# Mutations in a minibinder against a Synergistales tail protein

Target, a Synergistales tail protein or one domain of it: MARTKSYEIGACRIFFKRSGVGSEVDLGYTSNGVSIKVTVETQEIEVDQIIEPVDEIVTKRVITISAPLTDFSMANMQLAFPGATLVTDAGDPNKQKLVISSVAGSSVRDNEGELRVHPIDKAASDKSKDFFFPCAAPLSTDIEISYTKNGLRTLPIEFKAYPSEETATEGQTIIYGDPTATIGG

Starting design, a 69-residue minibinder: SDYVTLKLKFESAEEAADMLIELLEFLYENDPDVGGPVKEVLDWDPEDNTLTVIMSAEMAERFRRRFNQ

Predicted complex (target, then binder):
Amino acid sequence: MARTKSYEIGACRIFFKRSGVGSEVDLGYTSNGVSIKVTVETQEIEVDQIIEPVDEIVTKRVITISAPLTDFSMANMQLAFPGATLVTDAGDPNKQKLVISSVAGSSVRDNEGELRVHPIDKAASDKSKDFFFPCAAPLSTDIEISYTKNGLRTLPIEFKAYPSEETATEGQTIIYGDPTATIGG
Amino acid sequence: SDYVTLKLKFESAEEAADMLIELLEFLYENDPDVGGPVKEVLDWDPEDNTLTVIMSAEMAERFRRRFNQ
């Protein structure tokens, strides 16, 4: 059995800094709100020949961030399809292709990074209402590209949040506010 | 101290997940809209149904009144 609860943040700008890469990348605006979803999966335990379940165990706890991006850039498409390769022509930077391959057994966390969700009603430098995920990885899950009455398409990118393994943020999954803030004396 | 650590233990994973979602909403709605270094940390331990929250003492008092903690 799976149960999901979610919090809708509203329209945001999304920033992602892949581990081992020098800077944040601005993924652009969302068409609808960003949601933080918590999913809990359980398995019923039945002992002896009683039909009724006697107990439940938790088999999965997942925190996901759903971001319906409005920009279908090659960079955003590459995030939506983890493991895809972006190829840019050496002579013409406007000539690009994205090669999407099925690679069985690849780790989701190979593409992990720091995810920052910035509400659009705050100035770019005002991070006081940001949600920051020190360890998030993009998922290649149910990608649905839709067209609206206004012609707007969305690229639904999902991230899975993990507890950080970095010393400075060890065990932290979600940070609200400016992640560079320190508790000052 | 300006900051406190709250450890919230629940009887089930579902109760912990519900509180985590309510806590995210609470922090967003009740944090002052002034550029300050307020940092709230949310750590969800799925192994023992515990949420660990680091927040300012003022936010912790507001949290306790809101959720009867």

The binder's first helix lies across a largely hydrophobic surface formed by target Tyr7, Ile36, Val38, Phe131 and Ile174. Its second strand pairs with the target strand running from Thr173 to Tyr176, and the following loop meets target Arg61. All structures and binding outcomes here are computed, with no affinity measurements behind them. Each design is compared with the working design, the best so far.

## 1. p.Leu24Trp

In the presence of p.Leu24Trp, predicted binding is diminished. Binder Leu24 sits on the helix against target Tyr7, Ile36, Phe131 and Ile174. The tryptophan variant cannot be placed reliably, perhaps because an indole is too large for this hollow.

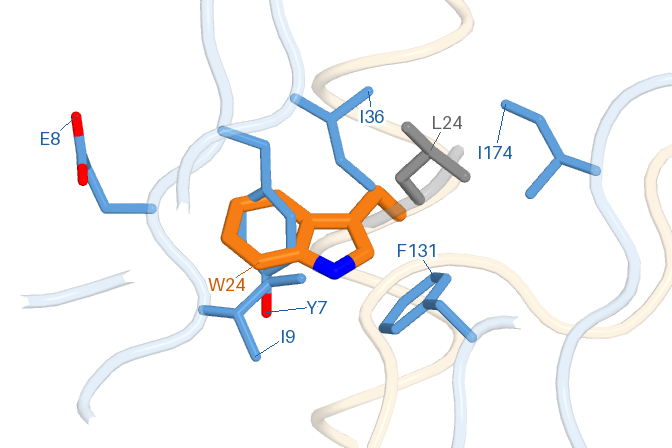
p.Leu24Trp overlaid on the earlier pose, with the old side chain gray, the new one orange, and target residues including Tyr7, Ile36 and Phe131 blue. Here and below, any dashes link polar atoms that lie close in one sampled model; the text follows the consensus of the predictions, so the two can differ.

## 2. p.Tyr28Phe and p.Asn49Ser

What p.Tyr28Phe and p.Asn49Ser produce is weaker predicted binding. Binder Tyr28 contacts target Tyr7, Pro119 and Phe131 and hydrogen-bonds with Lys129, while binder Asn49, in a loop, hydrogen-bonds to target Arg61. Both mutations alter polar groups, but the new pose is uncertain and their effects cannot be separated.

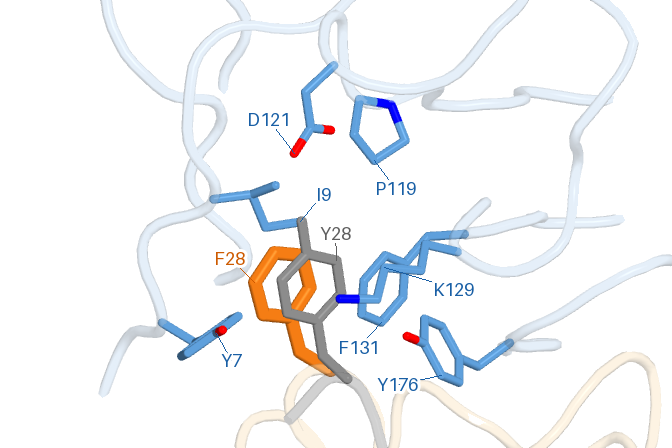
p.Tyr28Phe with target Tyr7, Pro119, Lys129 and Phe131.

## 3. p.Leu24Tyr and p.Asp45Glu

Together, p.Leu24Tyr and p.Asp45Glu seem to hurt binding in the model, and no dependable pose emerges. Another aromatic ring at binder position 24 may crowd the hollow. However, the loop residue Asp45, which has a backbone hydrogen bond with target Arg61, also changes.

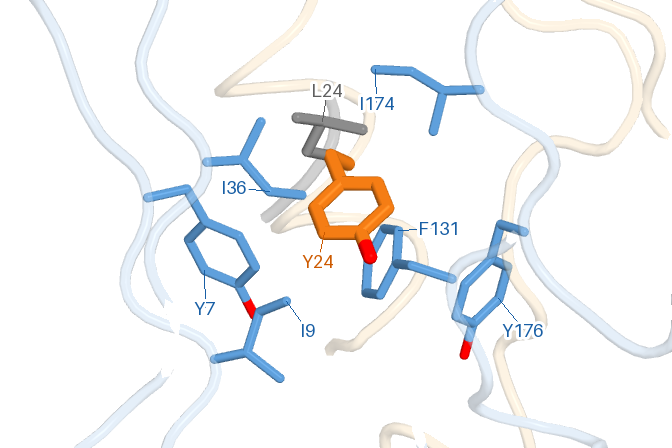
p.Leu24Tyr overlaid on the earlier pose, near target Tyr7, Phe131 and Ile174.

## 4. p.Asp45Gln

For p.Asp45Gln, the predicted call is essentially no effect on binding. Binder position 45 loses its bond with target Arg61, and binder Asp31 leaves target Tyr176. New contacts, from binder Glu14 to target Arg3 and from binder Val38 to target Asp178, may compensate. The starting design remains the working design.

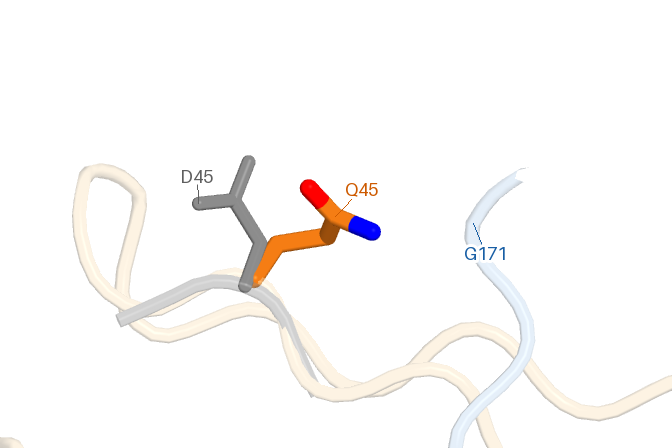
p.Asp45Gln near target Gly171.

## 5. p.Ile21Val and p.Glu40Val

With p.Ile21Val and p.Glu40Val, modelled binding comes out far stronger than for the working design. On the helix, binder Val21 keeps isoleucine's contacts with target Lys5, Ser6, Tyr7 and Val38. The pose shifts and the strand pairing slides: binder position 40 trades target Tyr176 for Thr173 and Ile174, while binder Val38 takes over the backbone bond to Tyr176.

Valine favors strands and should suit these hydrophobic neighbors better than glutamate, although this design isolates neither mutation. Both are carried forward.

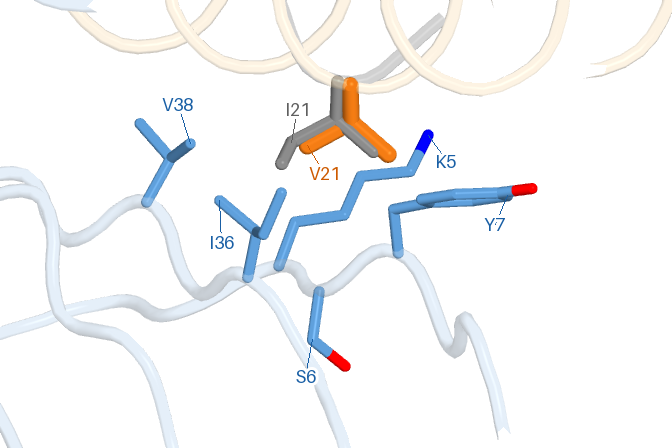
p.Ile21Val with target Lys5, Ser6, Tyr7 and Val38.

## 6. p.Glu14Asp and p.Leu24Tyr

In the presence of p.Glu14Asp and p.Leu24Tyr, predicted binding is greatly diminished, and the binder's placement is unresolved. Binder Glu14, on the helix, forms a salt bridge with target Arg3 that the shorter aspartate may not reach. Tyrosine may again overfill position 24, so either mutation could be responsible.

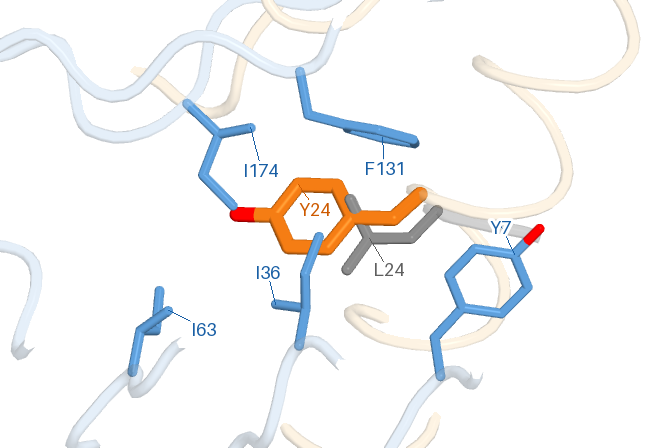
p.Leu24Tyr overlaid on the earlier pose, near target Tyr7, Ile36 and Ile63.

## 7. p.Leu20Asn and p.Val40Tyr

The pair p.Leu20Asn and p.Val40Tyr produces much weaker predicted binding, without a trustworthy pose. Binder Leu20 rests on target Val38 and Ile63, a nonpolar patch likely to suit an amide poorly. Tyrosine at binder position 40 may also disturb the strand pairing beside target Ile174.

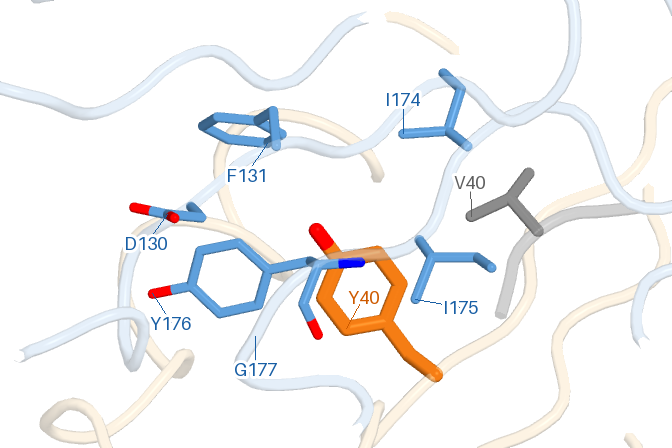
p.Val40Tyr overlaid on the earlier pose, near target Phe131, Ile174 and Tyr176.

## 8. p.Asp43Lys

In the model, p.Asp43Lys seems to help binding. Binder Asp43, on the second strand, has a backbone hydrogen bond with target Arg61, whereas lysine lies against target Gly171 and Gln172. The pose shifts again: binder Val38 pairs with target Asp178 instead of Tyr176, and binder Lys39 bonds to the backbone of target Ala181.

A positive charge may suit the vicinity of target Glu170, though no salt bridge is seen there. The mutation joins the working design.

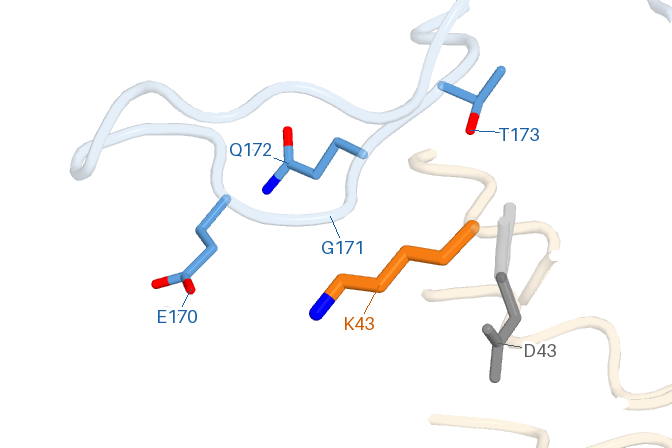
p.Asp43Lys, with the old binder overlaid on the new pose, near target Glu170, Gly171 and Gln172.

## 9. p.Leu27Ile and p.Tyr28Met

For p.Leu27Ile and p.Tyr28Met, the predicted call is reduced binding. Binder Ile27 still touches target Tyr176 but lacks leucine's backbone hydrogen bond. Binder Met28 keeps target Tyr7 and Phe131 and adds Tyr176, while losing Pro119 and Lys129. Binder Leu24 also leaves target Phe131 and Ile174, suggesting a less well seated helix.

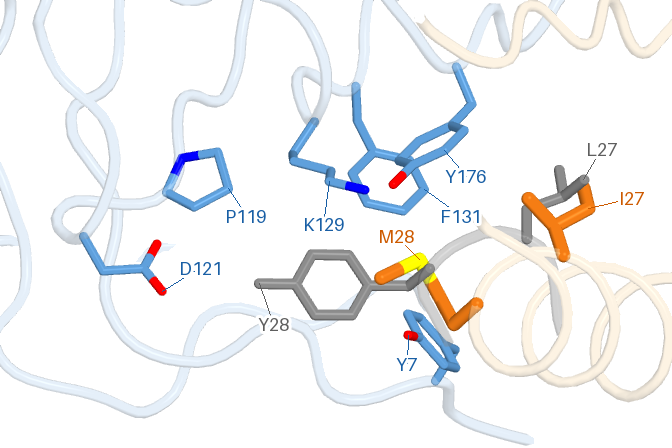
p.Tyr28Met and p.Leu27Ile with target Tyr7, Lys129, Phe131 and Tyr176.

## 10. p.Leu42Ile and p.Pro46Glu

With p.Leu42Ile and p.Pro46Glu, computed binding comes out about equal to that of the working design. Binder Ile42 preserves the backbone pairing with target Thr173 and Ile174, as befits a similar hydrophobic residue. Binder Glu46 keeps the loop's bond with target Arg61 and adds packing there. Neither mutation is retained.

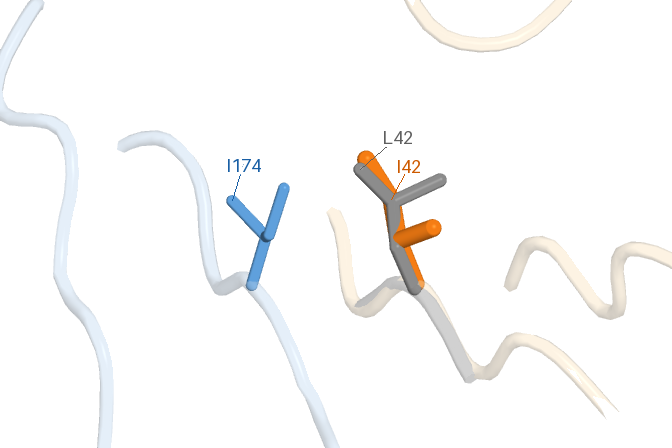
p.Leu42Ile beside target Ile174.

## 11. p.Lys39Leu

In the presence of p.Lys39Leu, predicted binding falls sharply. Binder Lys39 extends from the second strand across target Gly177, Ala181 and Ile183 and hydrogen-bonds to the Ala181 backbone. Leucine cannot make that bond and only grazes target Ile174 to Tyr176. Binder Val38 and Val40 also lose their backbone pairing, suggesting that the strand is dislodged.

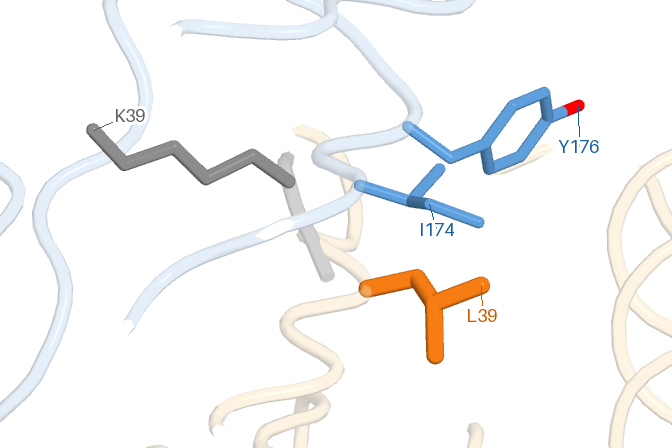
p.Lys39Leu, with the old binder overlaid on the new pose, near target Ile174 and Tyr176.

## 12. p.Tyr28Gln

What p.Tyr28Gln produces is essentially unaltered predicted binding. Binder Gln28 keeps target Tyr7 and Phe131 but gives up Pro119 and Lys129. Those last contacts thus appear dispensable, and their loss alone probably does not explain design 9. The working design keeps tyrosine.

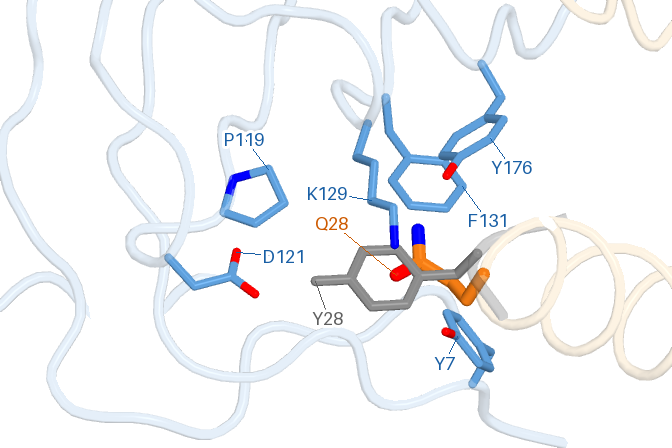
p.Tyr28Gln with target Tyr7, Pro119, Lys129 and Phe131.

## 13. p.Tyr3Phe and p.Pro46Tyr

Together, p.Tyr3Phe and p.Pro46Tyr seem to hurt binding in the model. On the binder's first strand, Phe3 meets target Ile183 as tyrosine does. Binder Tyr46 has no lasting contact to replace proline's bond with target Arg61, and binder Val38 unpairs from target Asp178. The loop mutation is the likelier cause, but it is not isolated.

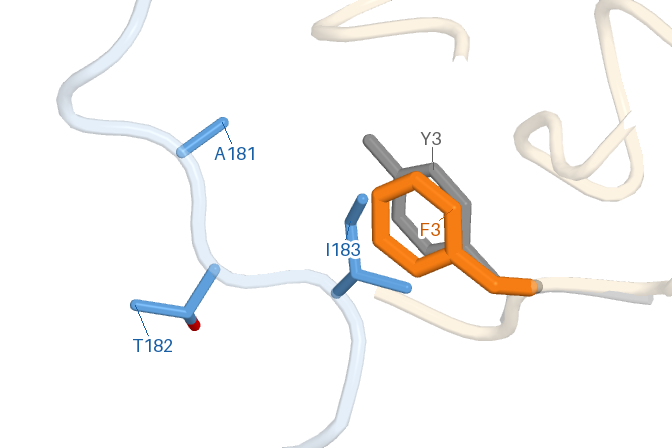
p.Tyr3Phe with target Ala181, Thr182 and Ile183.

## 14. p.Pro46Glu

For p.Pro46Glu alone, the predicted call is reduced binding. Binder Glu46 keeps the bond with target Arg61 and packs against it, yet binder Val38 loses its pairing with target Asp178. Proline may help by stiffening the loop. Isoleucine at position 42 may offset this cost in design 10, though the contacts do not show how.

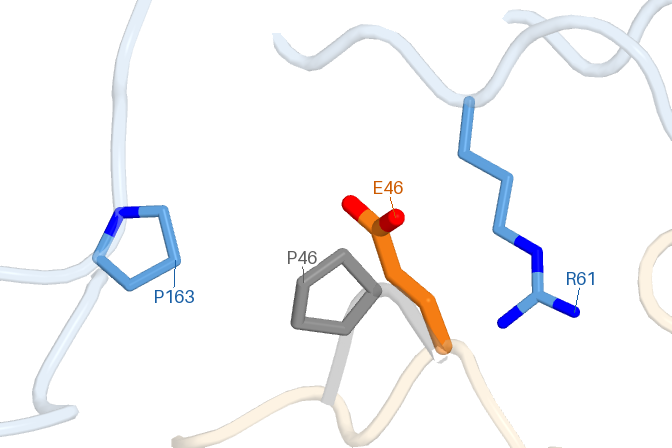
p.Pro46Glu with target Arg61 and Pro163.

## 15. p.Leu42Gln

With p.Leu42Gln, modelled binding comes out far weaker than for the working design, and the pose is uncertain. Binder Leu42 pairs with target Thr173 and Ile174 and rests on the latter. Glutamine has the same backbone groups, so the likely problem is a polar side chain at a hydrophobic contact.

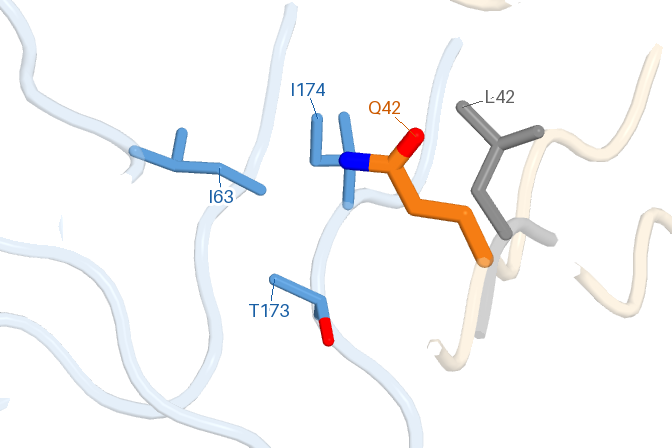
p.Leu42Gln overlaid on the earlier pose, near target Ile63, Thr173 and Ile174.

## 16. p.Leu20Met

In the presence of p.Leu20Met, predicted binding is greatly diminished. Methionine retains the contacts with target Val38 and Ile63, and only the bond between binder Val38 and target Asp178 disappears. This hardly explains so large a drop, although leucine's branched shape may matter.

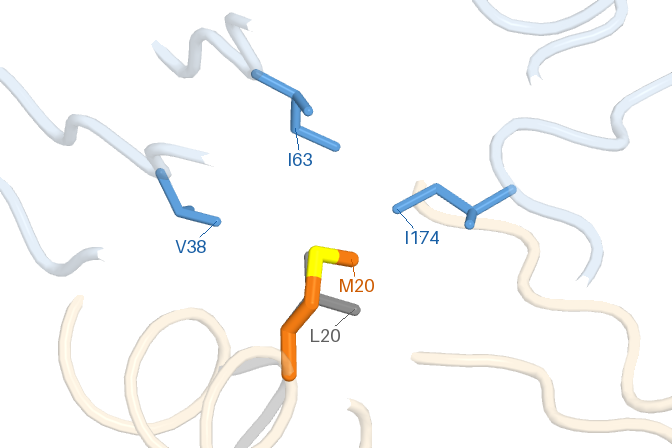
p.Leu20Met with target Val38, Ile63 and Ile174.

## 17. p.Lys39Ala

The mutation p.Lys39Ala produces weaker predicted binding. Alanine keeps target Ile183 but loses Gly177 and Ala181, including the hydrogen bond. The penalty is smaller than with leucine, plausibly because alanine removes contacts without displacing the strand.

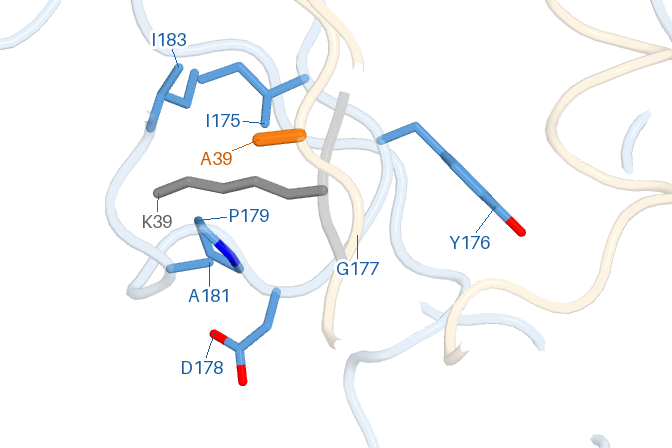
p.Lys39Ala with target Gly177, Ala181 and Ile183.

## 18. p.Val40Glu

In the model, p.Val40Glu seems to hurt binding severely. The backbone bond with target Tyr176 persists, so the contacts do not explain the loss. Glutamate's charge or lower strand propensity may be responsible. This reversion supports a contribution from valine at binder position 40 in design 5.

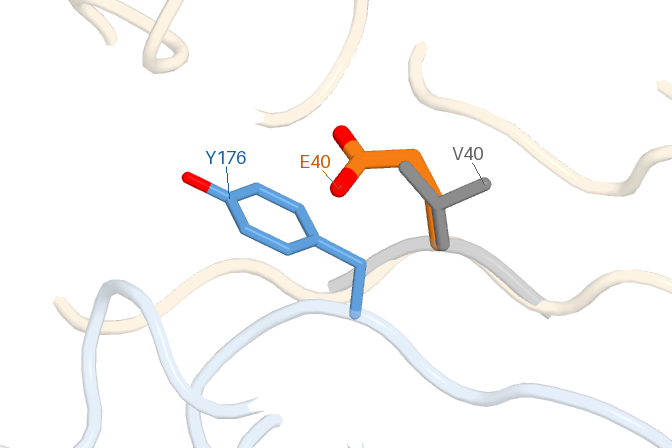
p.Val40Glu beside target Tyr176.

## What the target favors

The best design overall is design 8, carrying p.Ile21Val, p.Glu40Val and p.Asp43Lys. It has a confidently modelled interface and is predicted to bind far better than the start.

Final sequence: SDYVTLKLKFESAEEAADMLVELLEFLYENDPDVGGPVKVVLKWDPEDNTLTVIMSAEMAERFRRRFNQ

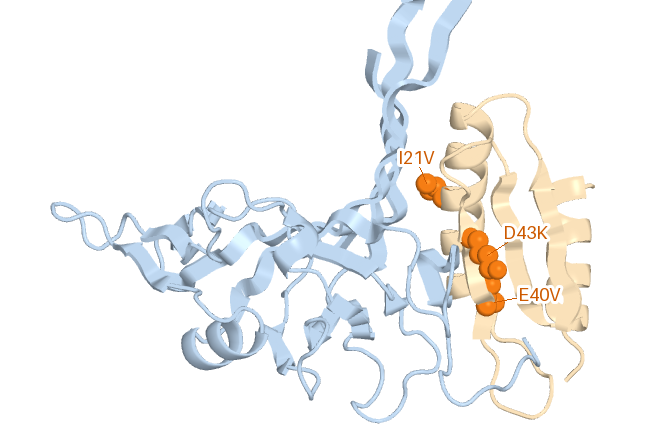
The final complex, with the target pale blue, the binder pale orange and side chains that differ from the start as orange spheres.

The predictions favor a helix fitted closely to the target's hydrophobic face. Leucine is preferred at binder position 20, against target Val38 and Ile63, and at 24, among target Tyr7, Ile36, Phe131 and Ile174. Valine serves at binder position 21, though its own contribution is untested, and position 28 accepts tyrosine or glutamine.

They also favor a strand paired along target Thr173 to Asp178. On the binder, this means valine at 40, leucine or possibly isoleucine at 42, lysine at 39 to reach target Ala181, and lysine at 43 beside target Gly171 and Gln172. Proline at 46 suits the loop by target Arg61.

The changes to avoid, by these predictions, are aromatic rings at binder position 24, methionine at 20, glutamate at 40, glutamine at 42, and leucine or alanine at 39. Several weaker designs also lose the backbone bond between binder Val38 and target Asp178, so it appears worth preserving.